Student: The target is dihydroneopterin aldolase from Pseudomonadota: MNSDPLLISGKYWKISLNRYETKARIGAYQHERLLPQRLRLNVSVYVEKGAAPVSELSEVFNYDRVIEAIEAVVQEGHIDLQETLLERTAERLLKYPEVAAVQIGSEKPDAYSKAESIGVEAFFSKDKERIKTE

The starting binder is a nanobody: QVQLQESGGGLVQPGGSLRLSCAASGFTEDVVLSSWVRQAPGEGREWVSSIIIKDGETYYADSVKGRFTIARDNVKNTLYLLMDSLKSDDTAVYYCARLENLDPPDYDSWGQGTQVTVSS

Folding the sequences together gives this model.
Amino acid sequence: MNSDPLLISGKYWKISLNRYETKARIGAYQHERLLPQRLRLNVSVYVEKGAAPVSELSEVFNYDRVIEAIEAVVQEGHIDLQETLLERTAERLLKYPEVAAVQIGSEKPDAYSKAESIGVEAFFSKDKERIKTE
Amino acid sequence: QVQLQESGGGLVQPGGSLRLSCAASGFTEDVVLSSWVRQAPGEGREWVSSIIIKDGETYYADSVKGRFTIARDNVKNTLYLLMDSLKSDDTAVYYCARLENLDPPDYDSWGQGTQVTVSS
């Protein structure tokens, strides 16, 4: 039922961090600026196969980099929008040469009493037109 | 549609203790955050403490850490503030406040307040 065109292409490894929970000062309202709240993230990073020798690529792209990118953004201080957190986190991950794309989502499980969570999800890729405009 | 009523304030000596209560009535089931906020004479409102309902995490202003404890009784729909080692700087009207949703920019319900006075 579900498909992943990037995986089907055969060109990428998909590295997934699932249901990573952290606390962040996130939200536009006054109480959200003062208090951390739970934030749950799902991040998938698509890394090019064969962009470098397999052993060197494995050693260079450490899975810990995904958590490090998230926590670096959280540590920057208060963020008004989940969208901003997603954009900044993806930007950090896309700076790695071997990373082609990032699927990322976040959820606020504490925001509504009658809902499991409210969240935002996005896909970020290196602009394929970037090579053409360089 | 939620009514909040604070009680338990009063006059105490420095170093004394009080327990504030905030009883909630009406449609009480949709709370995500409950807080205590205080206002001293001539001052703006000062956040004191909060509890996030779903995960139970509690937070305190630096001025009250180690002296005050927030707690909630879900069966009675009552929020508490246990205040120990009271100082004259704690003199204020104490309000309970709550949020049902993130839609409002501020707390959507406030109590009438209860006066706490710390003097010898």

Where do they meet?

Tutor: Mainly along two target stretches, Tyr29 to Arg38 and Lys108 to Glu116, plus Lys23. They offer nonpolar side chains, both kinds of charge and exposed loop backbone. All structures and binding changes here are computed predictions, unconfirmed by measurement. Numbering runs sequentially along each chain, without an antibody scheme.

Student: Is binding lost with K54H/E57Y/L102K?

Tutor: Yes, predicted binding declines sharply from the start. In the binder's CDR2, Lys54 originally hydrogen-bonds to the backbone of target Pro109, Tyr112 and Ala115, and Glu57 pairs with target Lys23. CDR3's Leu102 rests against target Ala111. The mutant has no reliable pose, and no single substitution can be blamed.

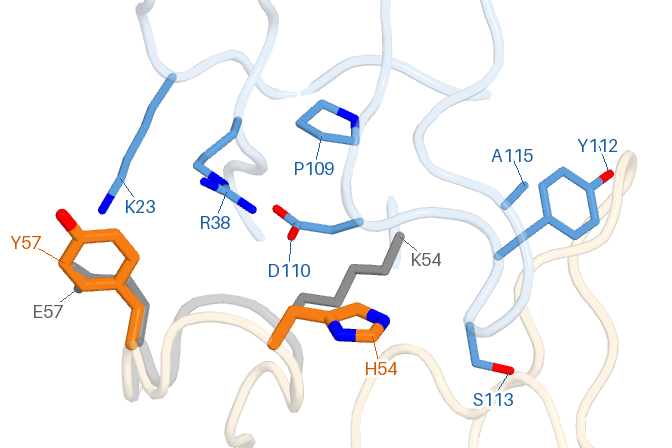
K54H/E57Y overlaid on the earlier pose, with old side chains gray, new ones orange and target residues, including Lys23 and Asp110, blue. Dashes in these pictures mark polar contacts in a single prediction; the text counts only contacts that most of the models share.

Student: Would D55A disrupt binding to the target?

Tutor: No, it enhances predicted binding and is kept. CDR2's Asp55 forms a salt bridge with target Arg38 but sits near target Asp110. Alanine still touches Arg38, and its backbone gains a hydrogen bond to Asp110. Relieving repulsion between the acids plausibly outweighs the lost bridge.

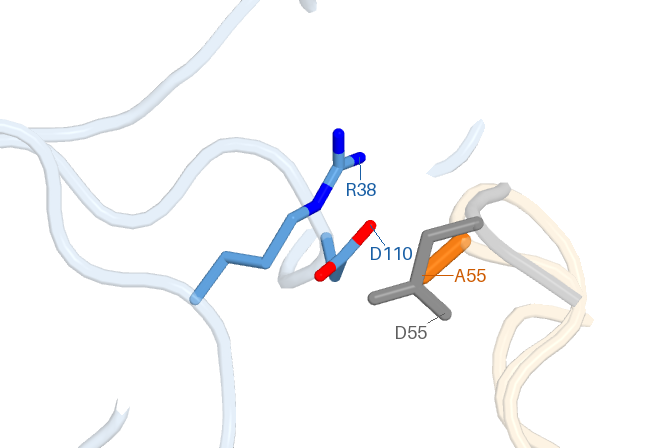
D55A beside target Arg38 and Asp110.

Student: Does E29Q/L33S/D103N confer improved recognition of the target?

Tutor: No, modelled recognition is far worse than for the best design so far. Beforehand, CDR1's Glu29 grazes target Ser113, its Leu33 lies against target Leu35, and CDR3's Asp103 pairs with target Lys108. Losing nonpolar surface or charge could matter, but the mutant cannot be placed with confidence.

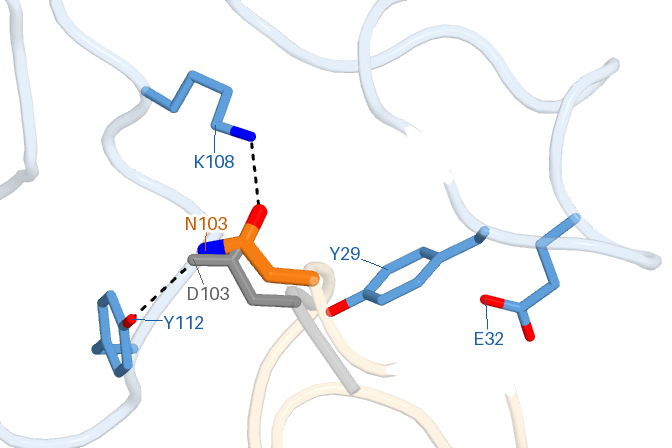
D103N with target Tyr29, Glu32, Lys108 and Tyr112.

Student: Would D30N/N101S/D103E make the binder better?

Tutor: Probably not; it looks unchanged and is set aside. In CDR1, Asn30 trades a salt bridge with target Lys114 for added hydrogen bonding to Ser113. In CDR3, Ser101 maintains contact with target Tyr112, while Glu103 keeps the Lys108 bridge and also reaches Tyr112. Binder Leu33 loses target Leu35, so gains and losses may cancel.

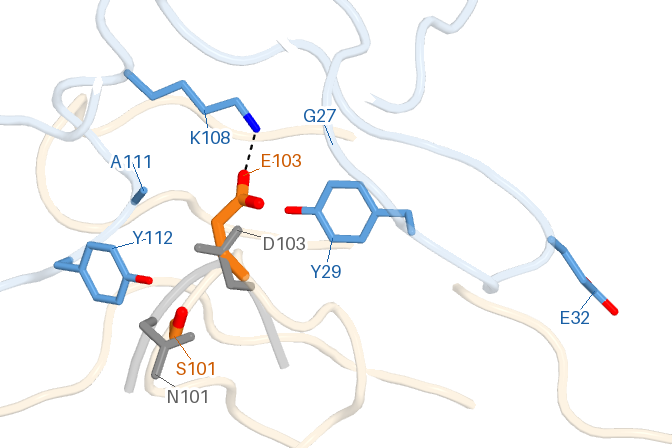
N101S/D103E near target Lys108 and Tyr112.

Student: Is binding lost with L33I/S50R/K54N?

Tutor: Yes, computed binding falls steeply. Binder Leu33 and framework Ser50 both touch target Leu35 beforehand. Arginine may crowd that patch, and asparagine may be too short for Lys54's bonds to the target backbone, but there is no trustworthy pose to check.

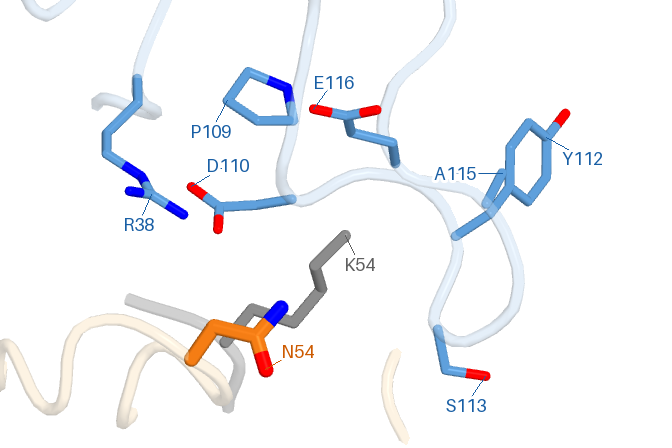
K54N overlaid on the earlier pose, near target Pro109, Tyr112 and Ala115.

Student: Would E29Y disrupt binding?

Tutor: Yes, binding is predicted to weaken. The binder's residue 29 only brushes target Ser113, as either glutamate or tyrosine, so the contacts don't explain the decline.

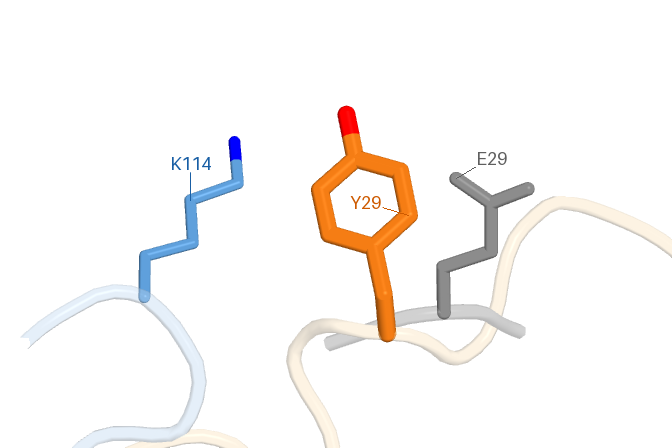
E29Y with target Lys114.

Student: Does L102Y/P104I/P105F improve recognition?

Tutor: No, predicted recognition worsens. In CDR3, Tyr102 retains target Gln37 and Ala111 but loses Asp110. Ile104 gains packing and a backbone hydrogen bond with target Tyr29, which Phe105 touches as the proline does. Replacing two prolines may loosen the loop, though that effect isn't isolated.

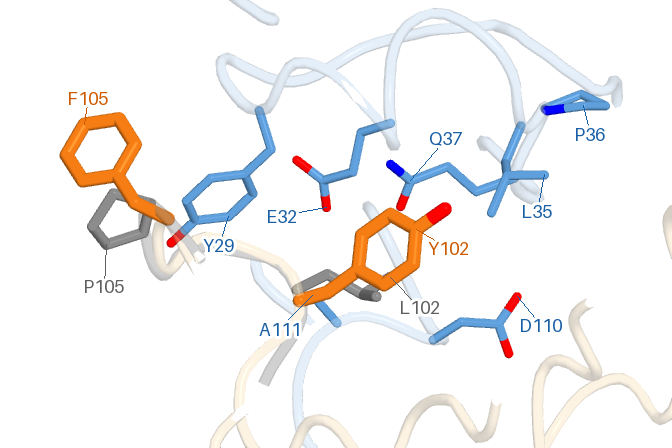
L102Y/P105F among target Tyr29, Gln37, Asp110 and Ala111.

Student: Would Y59L make the binder better?

Tutor: Probably not; it looks worse. CDR2's Tyr59 lies against target Leu35 and Pro36 and hydrogen-bonds to the Pro36 backbone. Leucine, shorter and lacking a hydroxyl, keeps only the Leu35 contact.

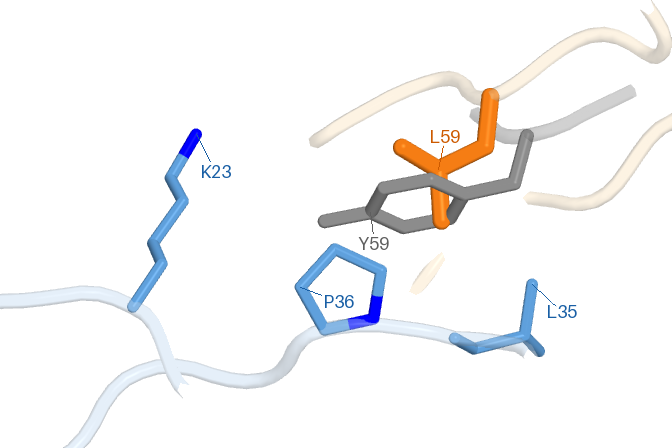
Y59L beside target Leu35 and Pro36.

Student: Is binding lost with L33H/K54Y/N101L?

Tutor: Yes, expected binding drops greatly. These substitutions alter the binder's partners for target Leu35, the backbone around Pro109, and Tyr112, respectively. No dependable pose emerges. Losing Lys54 is again a suspect, but the other changes could contribute.

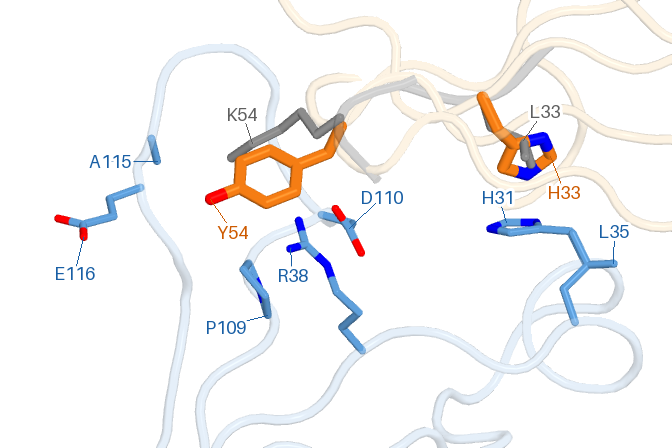
L33H/K54Y overlaid on the earlier pose, near target His31, Leu35 and Pro109.

Student: Would E57D disrupt binding?

Tutor: No, it enhances modelled binding, and Asp57 joins Ala55 in the best design so far. The shorter acid keeps the salt bridge to target Lys23 without packing against it, while binder Asp103 loses its bridge to target Lys108. Those contacts don't explain the gain; perhaps a shorter side chain costs less to immobilize.

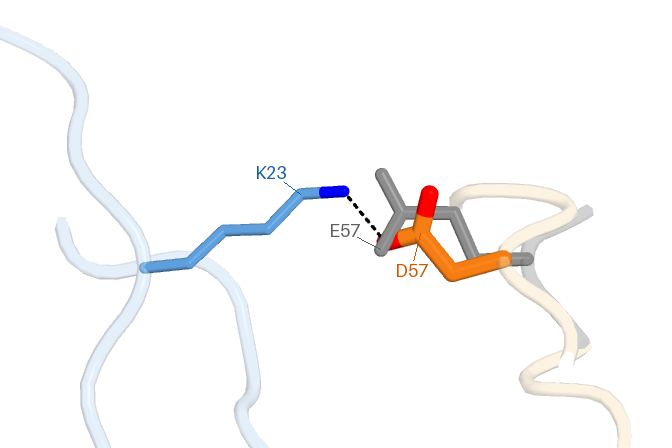
E57D beside target Lys23.

Student: Does Y59L improve recognition with Asp57 present?

Tutor: No, predicted recognition worsens greatly. Leucine now touches both target Leu35 and Pro36, and binder Asp103 regains target Lys108. The hydrogen bond to Pro36 is still missing, suggesting that nonpolar contact alone is insufficient.

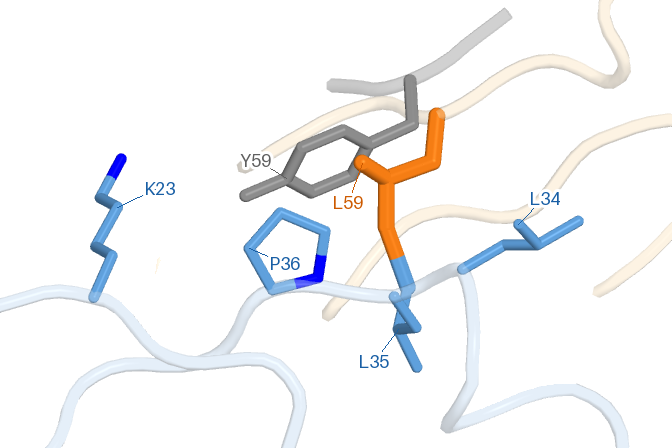
Y59L with target Leu34, Leu35 and Pro36.

Student: Would D30N/D103E/P104S make the binder better?

Tutor: Probably, yes, and all three carry forward. Asn30 loses target Lys114 but hydrogen-bonds to Ser113. Glu103 exchanges contact with target Tyr29 for Tyr112 and a Lys108 salt bridge, despite approaching the target's acidic Glu32. Ser104, like the proline, hardly meets the target, and binder Leu33 gains target His31. Glutamate's reach may help, but the earlier mutant containing D30N/D103E looks neutral, so credit stays with the combination.

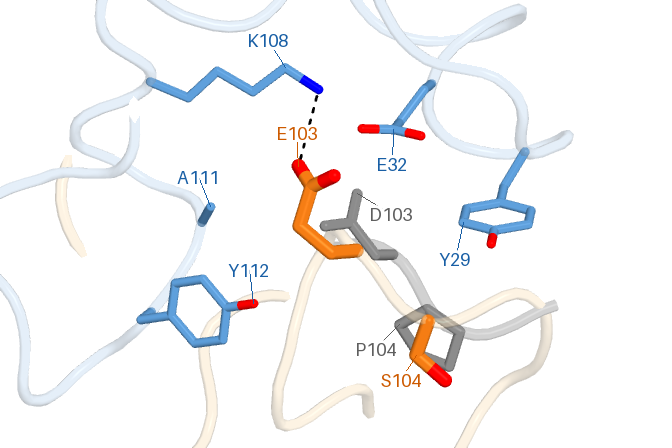
D103E/P104S near target Tyr29, Glu32, Lys108 and Tyr112.

Student: Is binding lost with A55R?

Tutor: Yes, predicted binding declines sharply. Arginine reaches a salt bridge with target Glu21, but puts positive charge against target Arg38 and loses the backbone hydrogen bond to Asp110. Those costs apparently dominate.

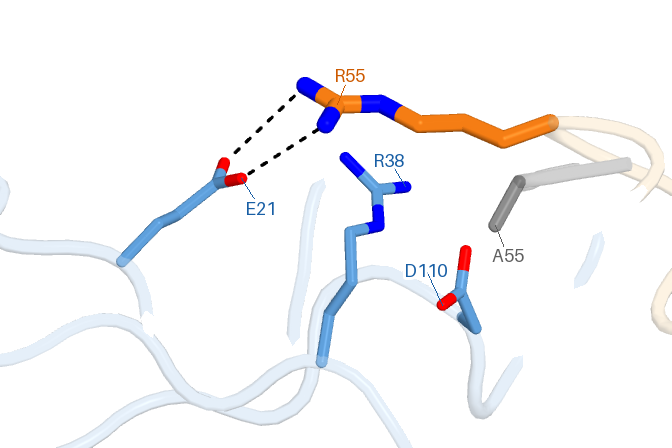
A55R among target Glu21, Arg38 and Asp110.

Student: Would K54R/Y59F/P105S disrupt binding?

Tutor: Yes, computed binding suffers. Arg54 adds hydrogen bonds to the backbone of target Ser113 and Glu116 but stops packing against Asp110. Phe59 preserves the ring contacts without the bond to target Pro36. Ser105 still meets target Tyr29, while framework Trp47 loses target Leu34. The missing hydroxyl fits the Y59L results, though it isn't isolated here.

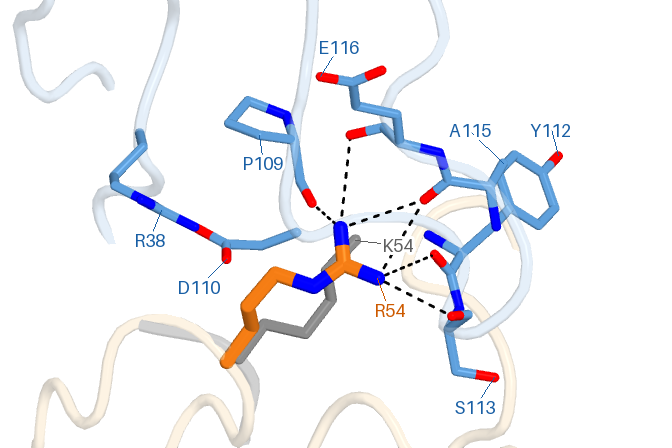
K54R with target Pro109, Asp110, Ser113 and Glu116.

Student: Does A55K confer improved recognition?

Tutor: No, modelled recognition worsens. Lysine touches target Arg38 but, like arginine, loses the backbone bond to Asp110. Alanine also outperforms aspartate, suggesting that this spot between opposite charges suits something small and neutral.

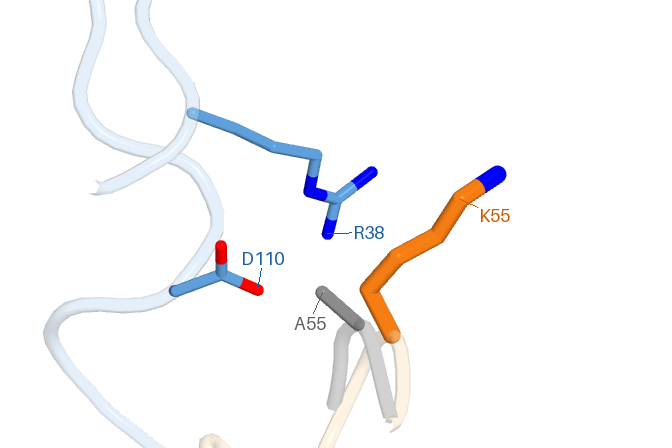
A55K beside target Arg38 and Asp110.

Student: Would E29L make the binder better?

Tutor: Probably not; it looks unchanged, so Glu29 stays. Its faint contacts with target Ser113 and Lys114 disappear, while binder Leu102 gains target Gln37. The position seems peripheral, although the tyrosine result warns against assuming anything fits.

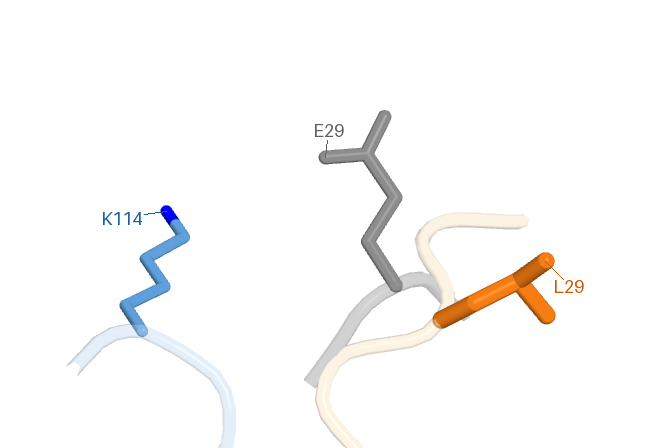
E29L with target Lys114.

Student: Is binding lost with Y59V?

Tutor: Yes, predicted binding declines. Valine touches target Leu35 and Pro36 but cannot supply tyrosine's hydrogen bond. A new backbone bond from binder Ser104 to target His31 apparently doesn't compensate.

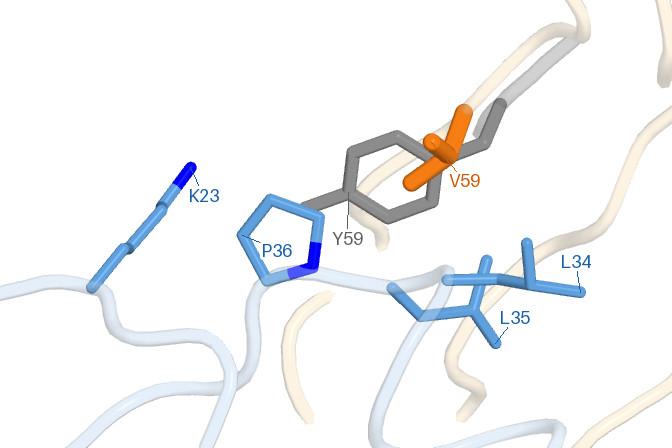
Y59V near target Leu35 and Pro36.

Student: Would K54E disrupt binding?

Tutor: Yes, severe disruption is predicted. Lysine donates hydrogen bonds to the backbone of target Pro109, Tyr112 and Ala115. Glutamate cannot, and only skims target Arg38 and Asp110, the latter probably repelling it. Binder Asn30 and Ala55 also lose their hydrogen bonds, suggesting that Lys54 steadies the wider interface.

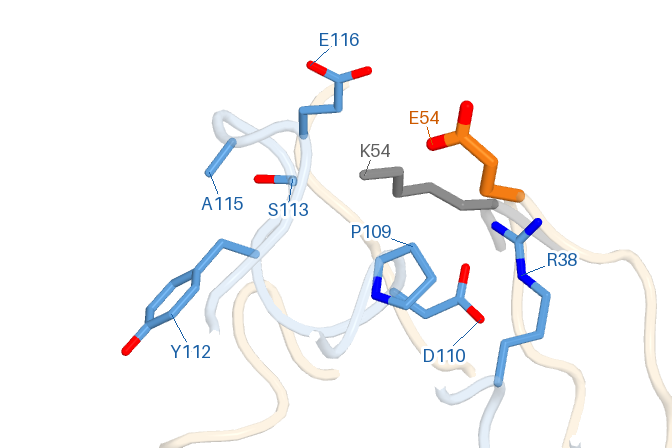
K54E with target Arg38, Pro109, Asp110, Tyr112 and Ala115.

Student: Which design is best overall?

Tutor: The one carrying D30N/D55A/E57D/D103E/P104S. It is predicted to bind far better than the start, with moderate confidence in its interface. Its sequence is: QVQLQESGGGLVQPGGSLRLSCAASGFTENVVLSSWVRQAPGEGREWVSSIIIKAGDTYYADSVKGRFTIARDNVKNTLYLLMDSLKSDDTAVYYCARLENLESPDYDSWGQGTQVTVSS

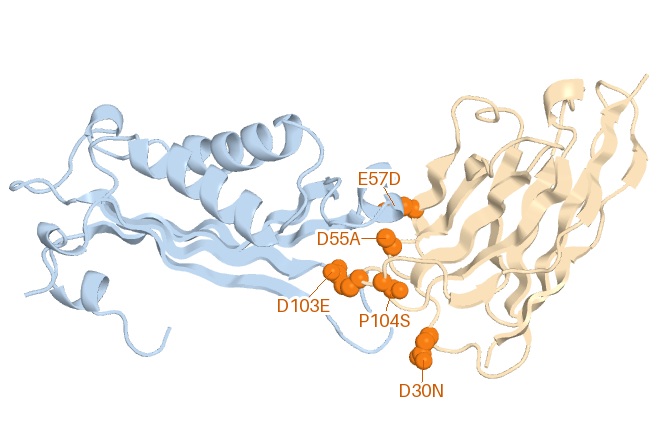
The final complex, with the target pale blue, the binder pale orange and side chains differing from the start as orange spheres.

Student: What does this target want from a binder?

Tutor: The clearest preferences lie in CDR2. The predictions favor lysine at 54, donating hydrogen bonds to the target's loop backbone, and tyrosine at 59, covering target Leu35 and Pro36 while bonding to the latter. They favor small, neutral alanine at 55 and a short acid at 57 facing target Lys23.

Elsewhere, Asn30, Glu103 and Ser104 are favored as a group, with Asn30 meeting target Ser113 and Glu103 reaching target Lys108 and Tyr112. Binder Leu33 and Trp47 cover target Leu35, Leu102 meets target Ala111, and Pro105 meets target Tyr29, though their individual contributions remain unresolved.

The predictions argue against reversing the charge at 54, placing either charge at 55, removing the hydrogen bond at 59, or putting tyrosine at binder position 29. They also suggest judging any new salt bridge by the like charges nearby and the backbone bonds it displaces.